Changing an antibody's contacts with XerC

The target is the core-binding domain of XerC, a tyrosine recombinase from Neisseria meningitidis serogroup B. The site is a mostly helical surface mixing charged and nonpolar side chains.

Target sequence: MGLDGLAAYLDAYLENIVREGKSEHTVAAYRRDLQELLALLEEMPSANPSNCTRGDFVQALRRLSGRGLGERTLARKLSSWRQYCVWLV

Starting antibody Fv: VH: EVQLVQSGAEVKKPGSSVKVSCKASGGTSSIYDFSWVRQAPGQGLEWMGGIDSIEGSINYAQKFQGRVTITADESTSTAYMELSSLRSEDTAVYYCARIGVALPNALASWGQGTLVTVSS VL: NFMLTQPHSVSESPGKTVTISCTRSSGRIRFDDVYWYQQRPGSAPTTVIYRNRNQPSGVPDRFSGSIDSSSNSASLTISGLKTEDEADYYCQSFDFIDDREVFGGGTKLTVL

Predicted structure:
Amino acid sequence: MGLDGLAAYLDAYLENIVREGKSEHTVAAYRRDLQELLALLEEMPSANPSNCTRGDFVQALRRLSGRGLGERTLARKLSSWRQYCVWLV
Amino acid sequence: EVQLVQSGAEVKKPGSSVKVSCKASGGTSSIYDFSWVRQAPGQGLEWMGGIDSIEGSINYAQKFQGRVTITADESTSTAYMELSSLRSEDTAVYYCARIGVALPNALASWGQGTLVTVSS
Amino acid sequence: NFMLTQPHSVSESPGKTVTISCTRSSGRIRFDDVYWYQQRPGSAPTTVIYRNRNQPSGVPDRFSGSIDSSSNSASLTISGLKTEDEADYYCQSFDFIDDREVFGGGTKLTVL
């Protein structure tokens, strides 16, 4: 399951974290982070067909770190990406 | 329900600056996710920049980079947009708006618009 | 970065159905949230669709939004057209790579 598969479960995941009692701001931040991940992955050529691999996430994170984002923001993005991939398994 | 109220119309000379205010009232007092969008006569909507609540940043459209400054005063729930080095092409209605809203309860809303006329 | 392309104008008779397209030039529109705004002459825009297909409170059910992945487009559909629907309509989404809002060029709807 490639990038389309990663995108297909986004709404279901976000509905799940709403049901777990996450705040509106947290849900919005996760949505932003996951949509950004999809956009970054879509721009990257990859020899690895999986779009939910650790290598792909490291590449996406490197592109973000070049934008001058704060450490807390980058940590939040990585956390939301990892949590989504755990949920998918 | 949030209401966005903007400052009144202005007539400016070329080369000067204008600062438009946008006060949020009702609903949330947050100034997050506020954008400035302009519309020249007979033209479409053009995004100038905005405040991003998720990233905690202020973003500017490349076209306006260096001429536009967006600021906010959270104590008064008021956002400001200042456009410098005005030209006749800057004659437009300037809107503040909550567009592309990330928060579920922060529904998109638009200010009434501020006409800025740049003439000799 | 990308562009959102809308038809310049559409027209249809009262009581009929019209669809306004919004085509994304690059990247997949289904990864996005698309918003639709209505602007009546002389007025500020108002939101009629948020996050692809959702209606704000007070927007009639006859306004609906959809995404078509095969054409890489979003659509605003207005059924049961009324003369009060005559307006300009704009789509908008967010560019996550460049951190900017992107508007379509707008569509003038004429209700004949």

All structures and binding outcomes here are computed predictions, not measurements. Numbering is sequential along each chain. Antibody residues are marked heavy-chain or light-chain, and unmarked residues are the target's. Each variant is made from, and compared with, the best design so far: the incumbent.

What do light-chain R28K and F31Y do? The arginine forms salt bridges with Asp4 and Glu42, and the phenylalanine lies against Leu3, Ala7, Leu38 and Glu42.

Result: Predicted affinity falls, so the incumbent stays. The tyrosine hydrogen-bonds to Asp4 but leaves Leu38, and the lysine lacks the Glu42 salt bridge. Either loss might contribute.

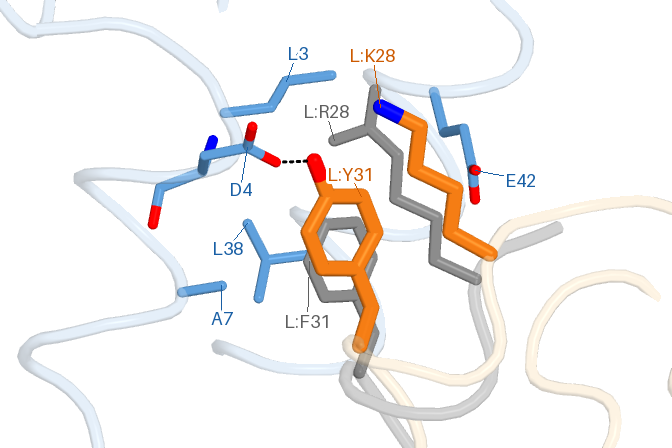
Light-chain R28K and F31Y (old side chains gray, new orange) with the target's Leu3, Asp4, Leu38 and Glu42 (blue). Here and below, any dashes link polar atoms that lie close in one sampled model; the text goes by what most predictions agree on, which may be fewer bonds.

How do light-chain D33Y and I97Y fare? The aspartate pairs with Arg31 and hydrogen-bonds to Gln35, while the isoleucine touches Ala39, Leu40 and Glu43.

Result: The variant is predicted to bind far worse and is dropped. No reliable binding arrangement emerges, perhaps because of the lost charge or added bulk.

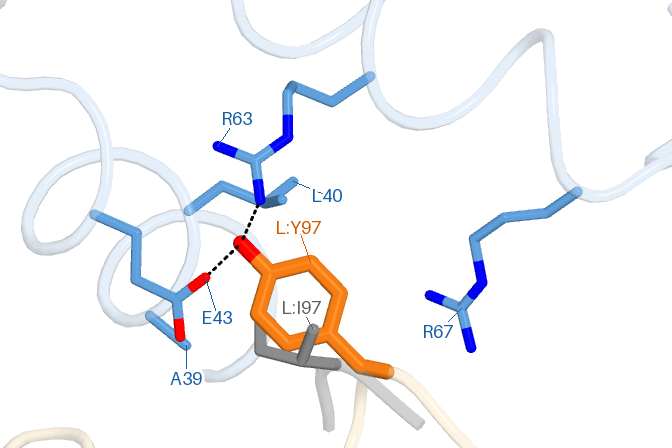
Light-chain I97Y with Ala39, Leu40 and Glu43.

What about heavy-chain E55D and A102N with light-chain F96Y? The glutamate pairs with Arg32, Arg76 and Lys77, the alanine grazes Ala28, and the phenylalanine covers Arg32, Gln35 and Glu36.

Result: Predicted affinity falls sharply, and nothing is kept. The tyrosine hydrogen-bonds to Gln35, but the aspartate and asparagine only brush the target. The missing salt bridges may be responsible.

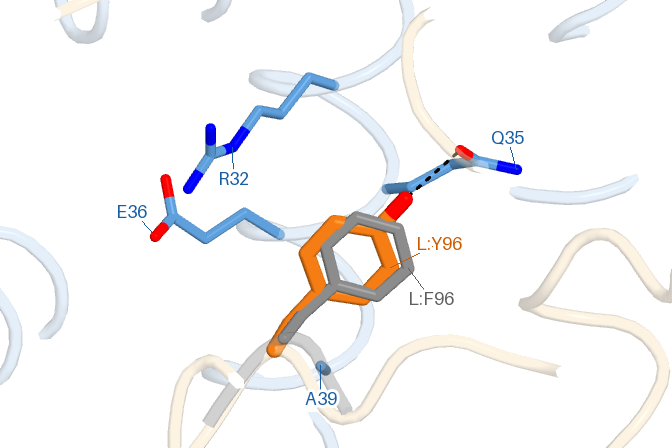
Light-chain F96Y with Arg32, Gln35 and Glu36.

What if heavy-chain A102L and light-chain F96M replace that alanine near Ala28 and that ring over Arg32, Gln35 and Glu36?

Result: The pair is expected to reduce affinity greatly and is discarded. The antibody cannot be placed with confidence, so contacts offer no explanation.

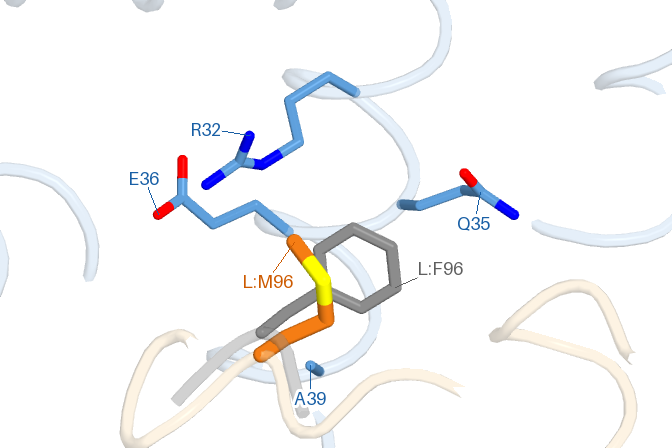
Light-chain F96M, overlaid on the incumbent's pose, with Arg32, Gln35 and Glu36.

What follows from heavy-chain E55D and L103P? The glutamate reaches Arg32, Arg76 and Lys77, whereas the leucine has no lasting contact.

Result: This variant is predicted to bind far more weakly, with no dependable pose, and is set aside. Proline may distort the heavy-chain CDR3 loop, though its effect is not isolated.

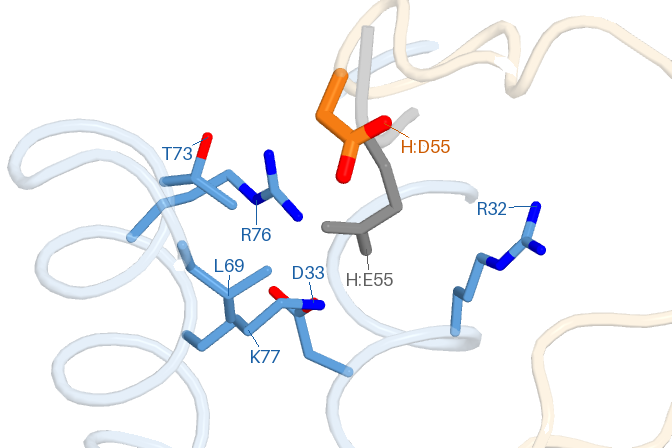
Heavy-chain E55D with Arg32, Arg76 and Lys77.

How do light-chain F96Y and D99Y compare? The phenylalanine rests on Arg32, Gln35 and Glu36. The aspartate pairs with Arg32 but sits near the similarly charged Glu36.

Result: Predicted affinity rises, making this the incumbent. Light-chain Tyr96 adds a hydrogen bond to Gln35, while light-chain Tyr99 hydrogen-bonds to Glu36 and leans on Arg67. Trading charge repulsion for hydrogen bonds plausibly helps.

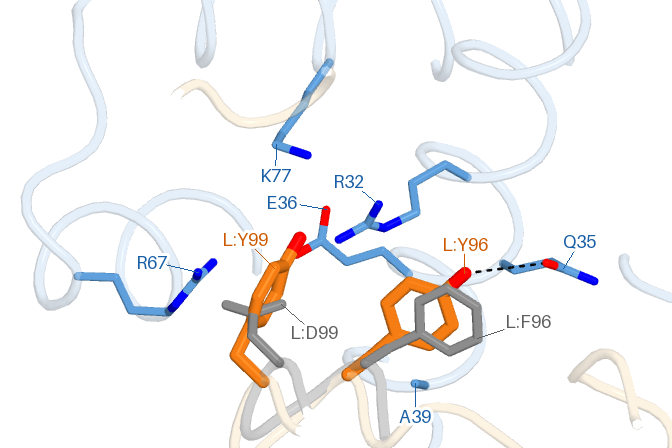
Light-chain F96Y and D99Y with Arg32, Gln35, Glu36 and Arg67.

What happens with heavy-chain A102N and P104T plus light-chain F31Y? The alanine now has no stable contact, the proline touches Glu24, and the phenylalanine meets Leu3, Ala7, Leu38 and Glu42.

Result: The variant is predicted to bind more tightly, and all three changes carry forward. The asparagine hydrogen-bonds to Arg32, the threonine touches Ala28, and the tyrosine hydrogen-bonds to Asp4. The added polar contacts may help, but no single change can be credited.

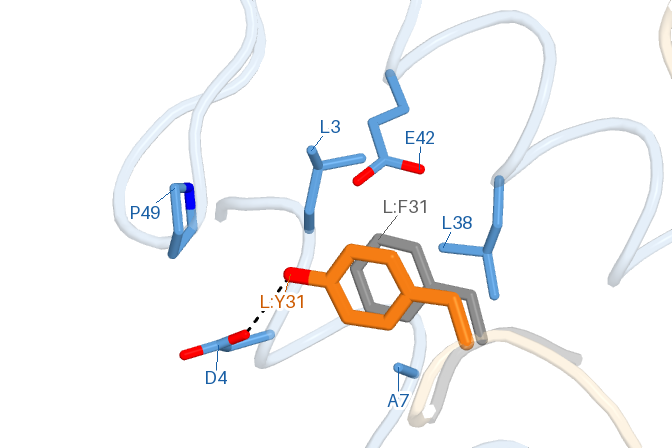
Light-chain F31Y with Leu3, Asp4, Ala7 and Glu42.

What do heavy-chain V101T and light-chain D98A do? The valine lies against Arg32, and the aspartate has no regular partner on the target.

Result: Predicted affinity falls steeply, so both are dropped. Neither new residue holds a contact, and heavy-chain Asn102 and Thr104 lose theirs. Valine may suit the hydrocarbon stem of Arg32 better than the similarly sized but polar threonine.

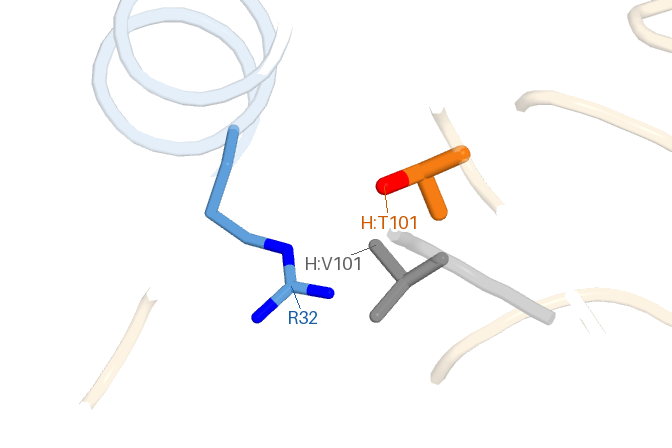
Heavy-chain V101T with Arg32.

What if heavy-chain V101T and light-chain D98A come with heavy-chain E55D, shortening the acid that meets Arg32, Arg76 and Lys77?

Result: The combination is predicted to bind worse than the incumbent, which stays. The new aspartate pairs with Arg67 instead, and the threonine again misses Arg32, a likely cost.

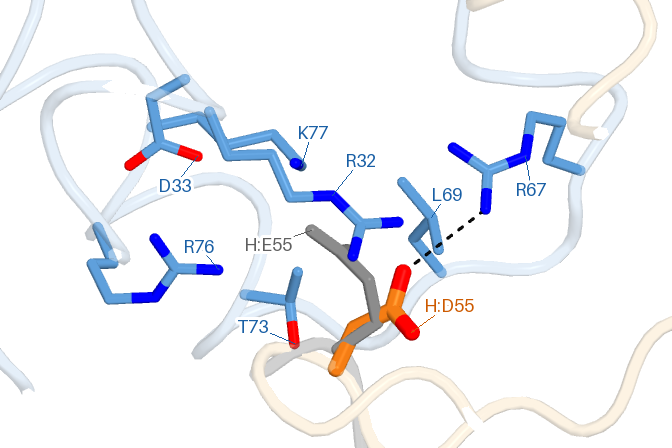
Heavy-chain E55D with Arg32, Arg67, Arg76 and Lys77.

How about light-chain R28S and R30K? The first arginine lies along Glu42 and Pro49, and the second pairs with Asp4.

Result: These changes are expected to reduce affinity and are not kept. Lysine preserves the Asp4 salt bridge, but serine retains only a backbone hydrogen bond to Glu42, suggesting that the long side chain's packing matters.

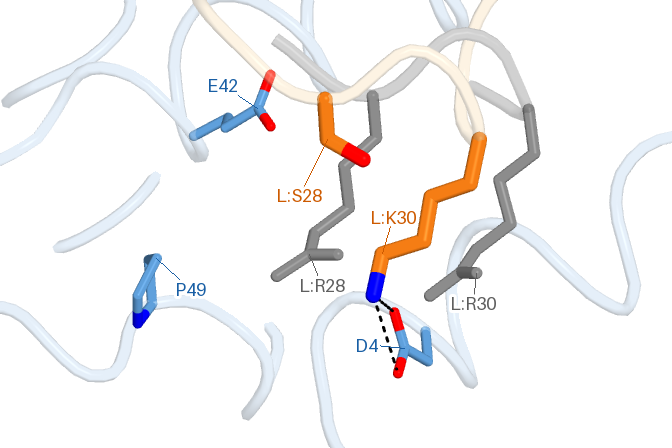
Light-chain R28S and R30K with Asp4, Glu42 and Pro49.

What comes of heavy-chain E55D with light-chain D32M? The glutamate bridges to Arg32, Arg76 and Lys77 close to the acidic Asp33 and Glu36. The light-chain aspartate only skims Gln35.

Result: The variant is predicted to bind better and becomes the incumbent. The methionine settles against Gln35, Leu38 and Ala39, a largely nonpolar patch. Heavy-chain Asp55 holds Arg76 and Lys77 while staying clear of the target's acids. Better packing and less repulsion may both contribute.

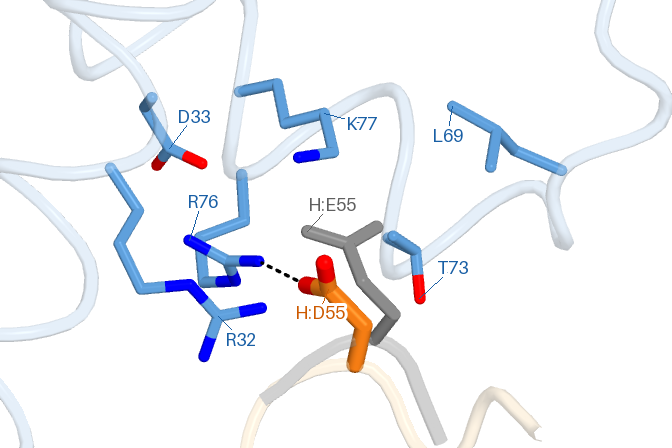
Heavy-chain E55D with Arg32, Asp33, Arg76 and Lys77.

How does heavy-chain N105P fare with light-chain R28S and Y96F? The asparagine hydrogen-bonds to Glu24, the arginine contacts Glu42 and Pro49, and the tyrosine hydrogen-bonds to Gln35.

Result: Predicted affinity falls, and the incumbent stands. Proline still touches Glu24 and phenylalanine still touches Gln35, but both hydrogen bonds vanish, as does a salt bridge to Glu42. These polar losses are a likely cause.

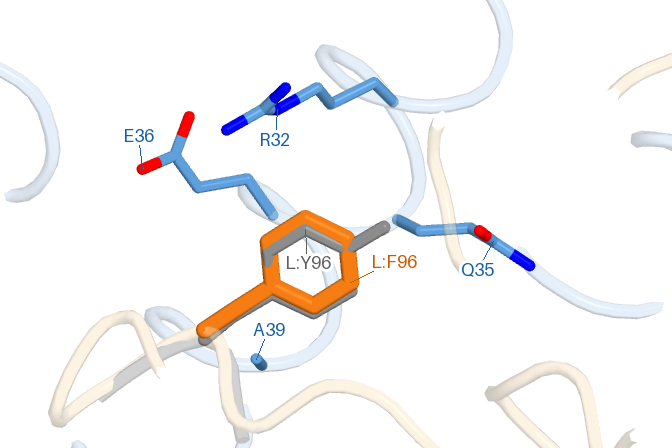
Light-chain Y96F with Arg32, Gln35 and Glu36.

What about heavy-chain I31V and L103V, where neither original residue consistently touches the target?

Result: The variant is predicted to bind more weakly and is dropped. The valines make no lasting contact either. Some packing disappears elsewhere, including that of heavy-chain Ile54 against Ala28, so the effect may be indirect.

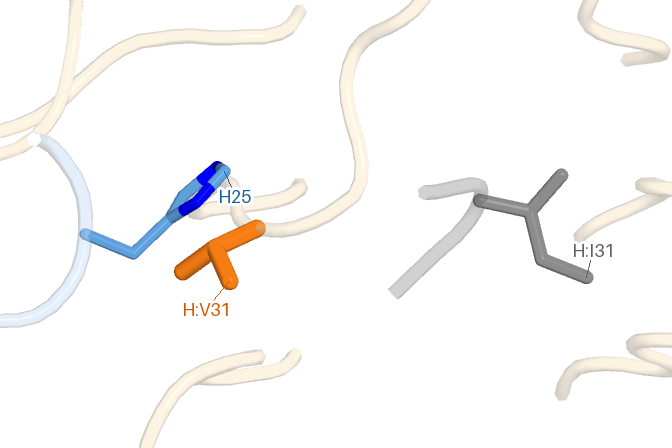
Heavy-chain I31V with His25, the incumbent overlaid on the variant's pose.

What do light-chain R51Q and Y99K do? The arginine touches the similarly charged Arg31, and the tyrosine hydrogen-bonds to Glu36 and Arg67.

Result: The pair is expected to reduce affinity, leaving the incumbent in place. Glutamine keeps the Arg31 contact without the repulsion. Lysine pairs with Glu36 but brings positive charge near Arg32, Arg67 and Lys77, which probably outweighs that relief.

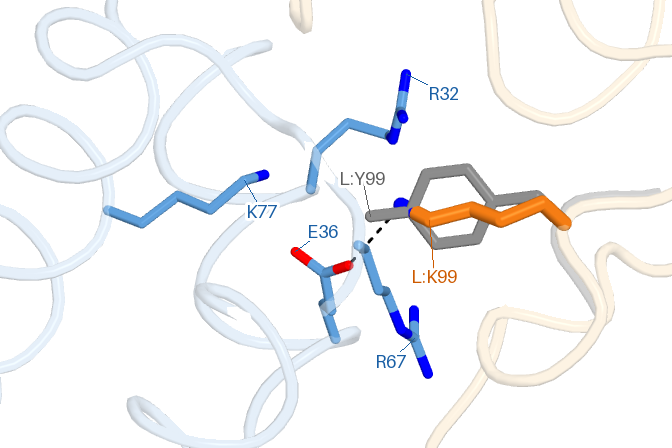
Light-chain Y99K with Arg32, Glu36, Arg67 and Lys77.

What happens with heavy-chain T104Y plus light-chain R28S and Y96F? The threonine touches Ala28, the arginine meets Glu42 and Pro49, and the light-chain tyrosine hydrogen-bonds to Gln35.

Result: Predicted affinity falls, and the changes are discarded. Heavy-chain Tyr104 spreads over Leu14, Val27, Ala28 and Arg31, but this apparently cannot offset losing the Glu42 salt bridge and Gln35 hydrogen bond.

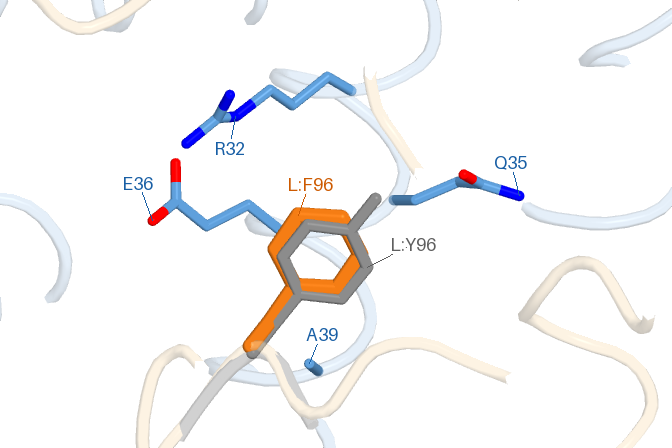
Light-chain Y96F with Arg32, Gln35, Glu36 and Ala39.

The best design carries heavy-chain E55D, A102N and P104T with light-chain F31Y, D32M, F96Y and D99Y. It is predicted to bind far more tightly than the starting antibody, through a confidently modelled interface.

Final sequence: VH: EVQLVQSGAEVKKPGSSVKVSCKASGGTSSIYDFSWVRQAPGQGLEWMGGIDSIDGSINYAQKFQGRVTITADESTSTAYMELSSLRSEDTAVYYCARIGVNLTNALASWGQGTLVTVSS VL: NFMLTQPHSVSESPGKTVTISCTRSSGRIRYMDVYWYQQRPGSAPTTVIYRNRNQPSGVPDRFSGSIDSSSNSASLTISGLKTEDEADYYCQSFDYIDYREVFGGGTKLTVL

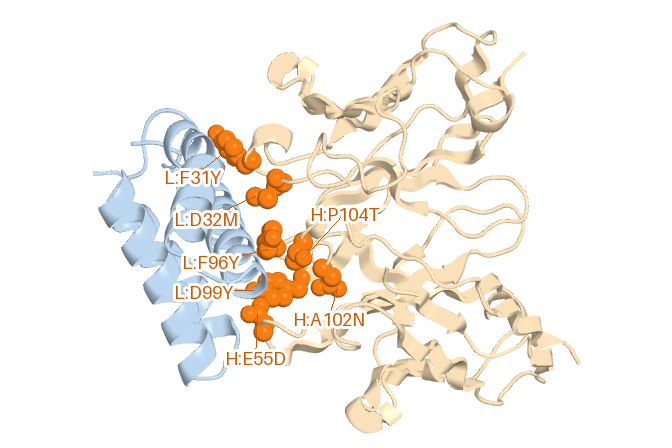
The final complex, with the target pale blue, the antibody pale orange and the changed side chains as orange spheres.

The predictions favor acids facing the target's basic residues: heavy-chain Asp52 at Arg32, heavy-chain Asp55 at Arg76 and Lys77, and light-chain Asp33 at Arg31. Light-chain Arg28 and Arg30 likewise complement Glu42 and Asp4. Nonpolar packing comes from heavy-chain Ile54 and Val101 around Arg32, and from light-chain Met32 and Ile97 around Ala39. Light-chain positions 31, 96 and 99 appear to suit tyrosines, which combine packing with hydrogen bonds to Asp4, Gln35 and Glu36, respectively.

The predictions disfavor variants with serine at light-chain 28, lysine at light-chain 99, threonine at heavy-chain 101, or tyrosines at both light-chain 33 and 97. Each was tried alongside other changes, and context matters: heavy-chain E55D, heavy-chain A102N and light-chain F96Y sharply lower the starting design's predicted affinity when made together, yet all belong to the best design.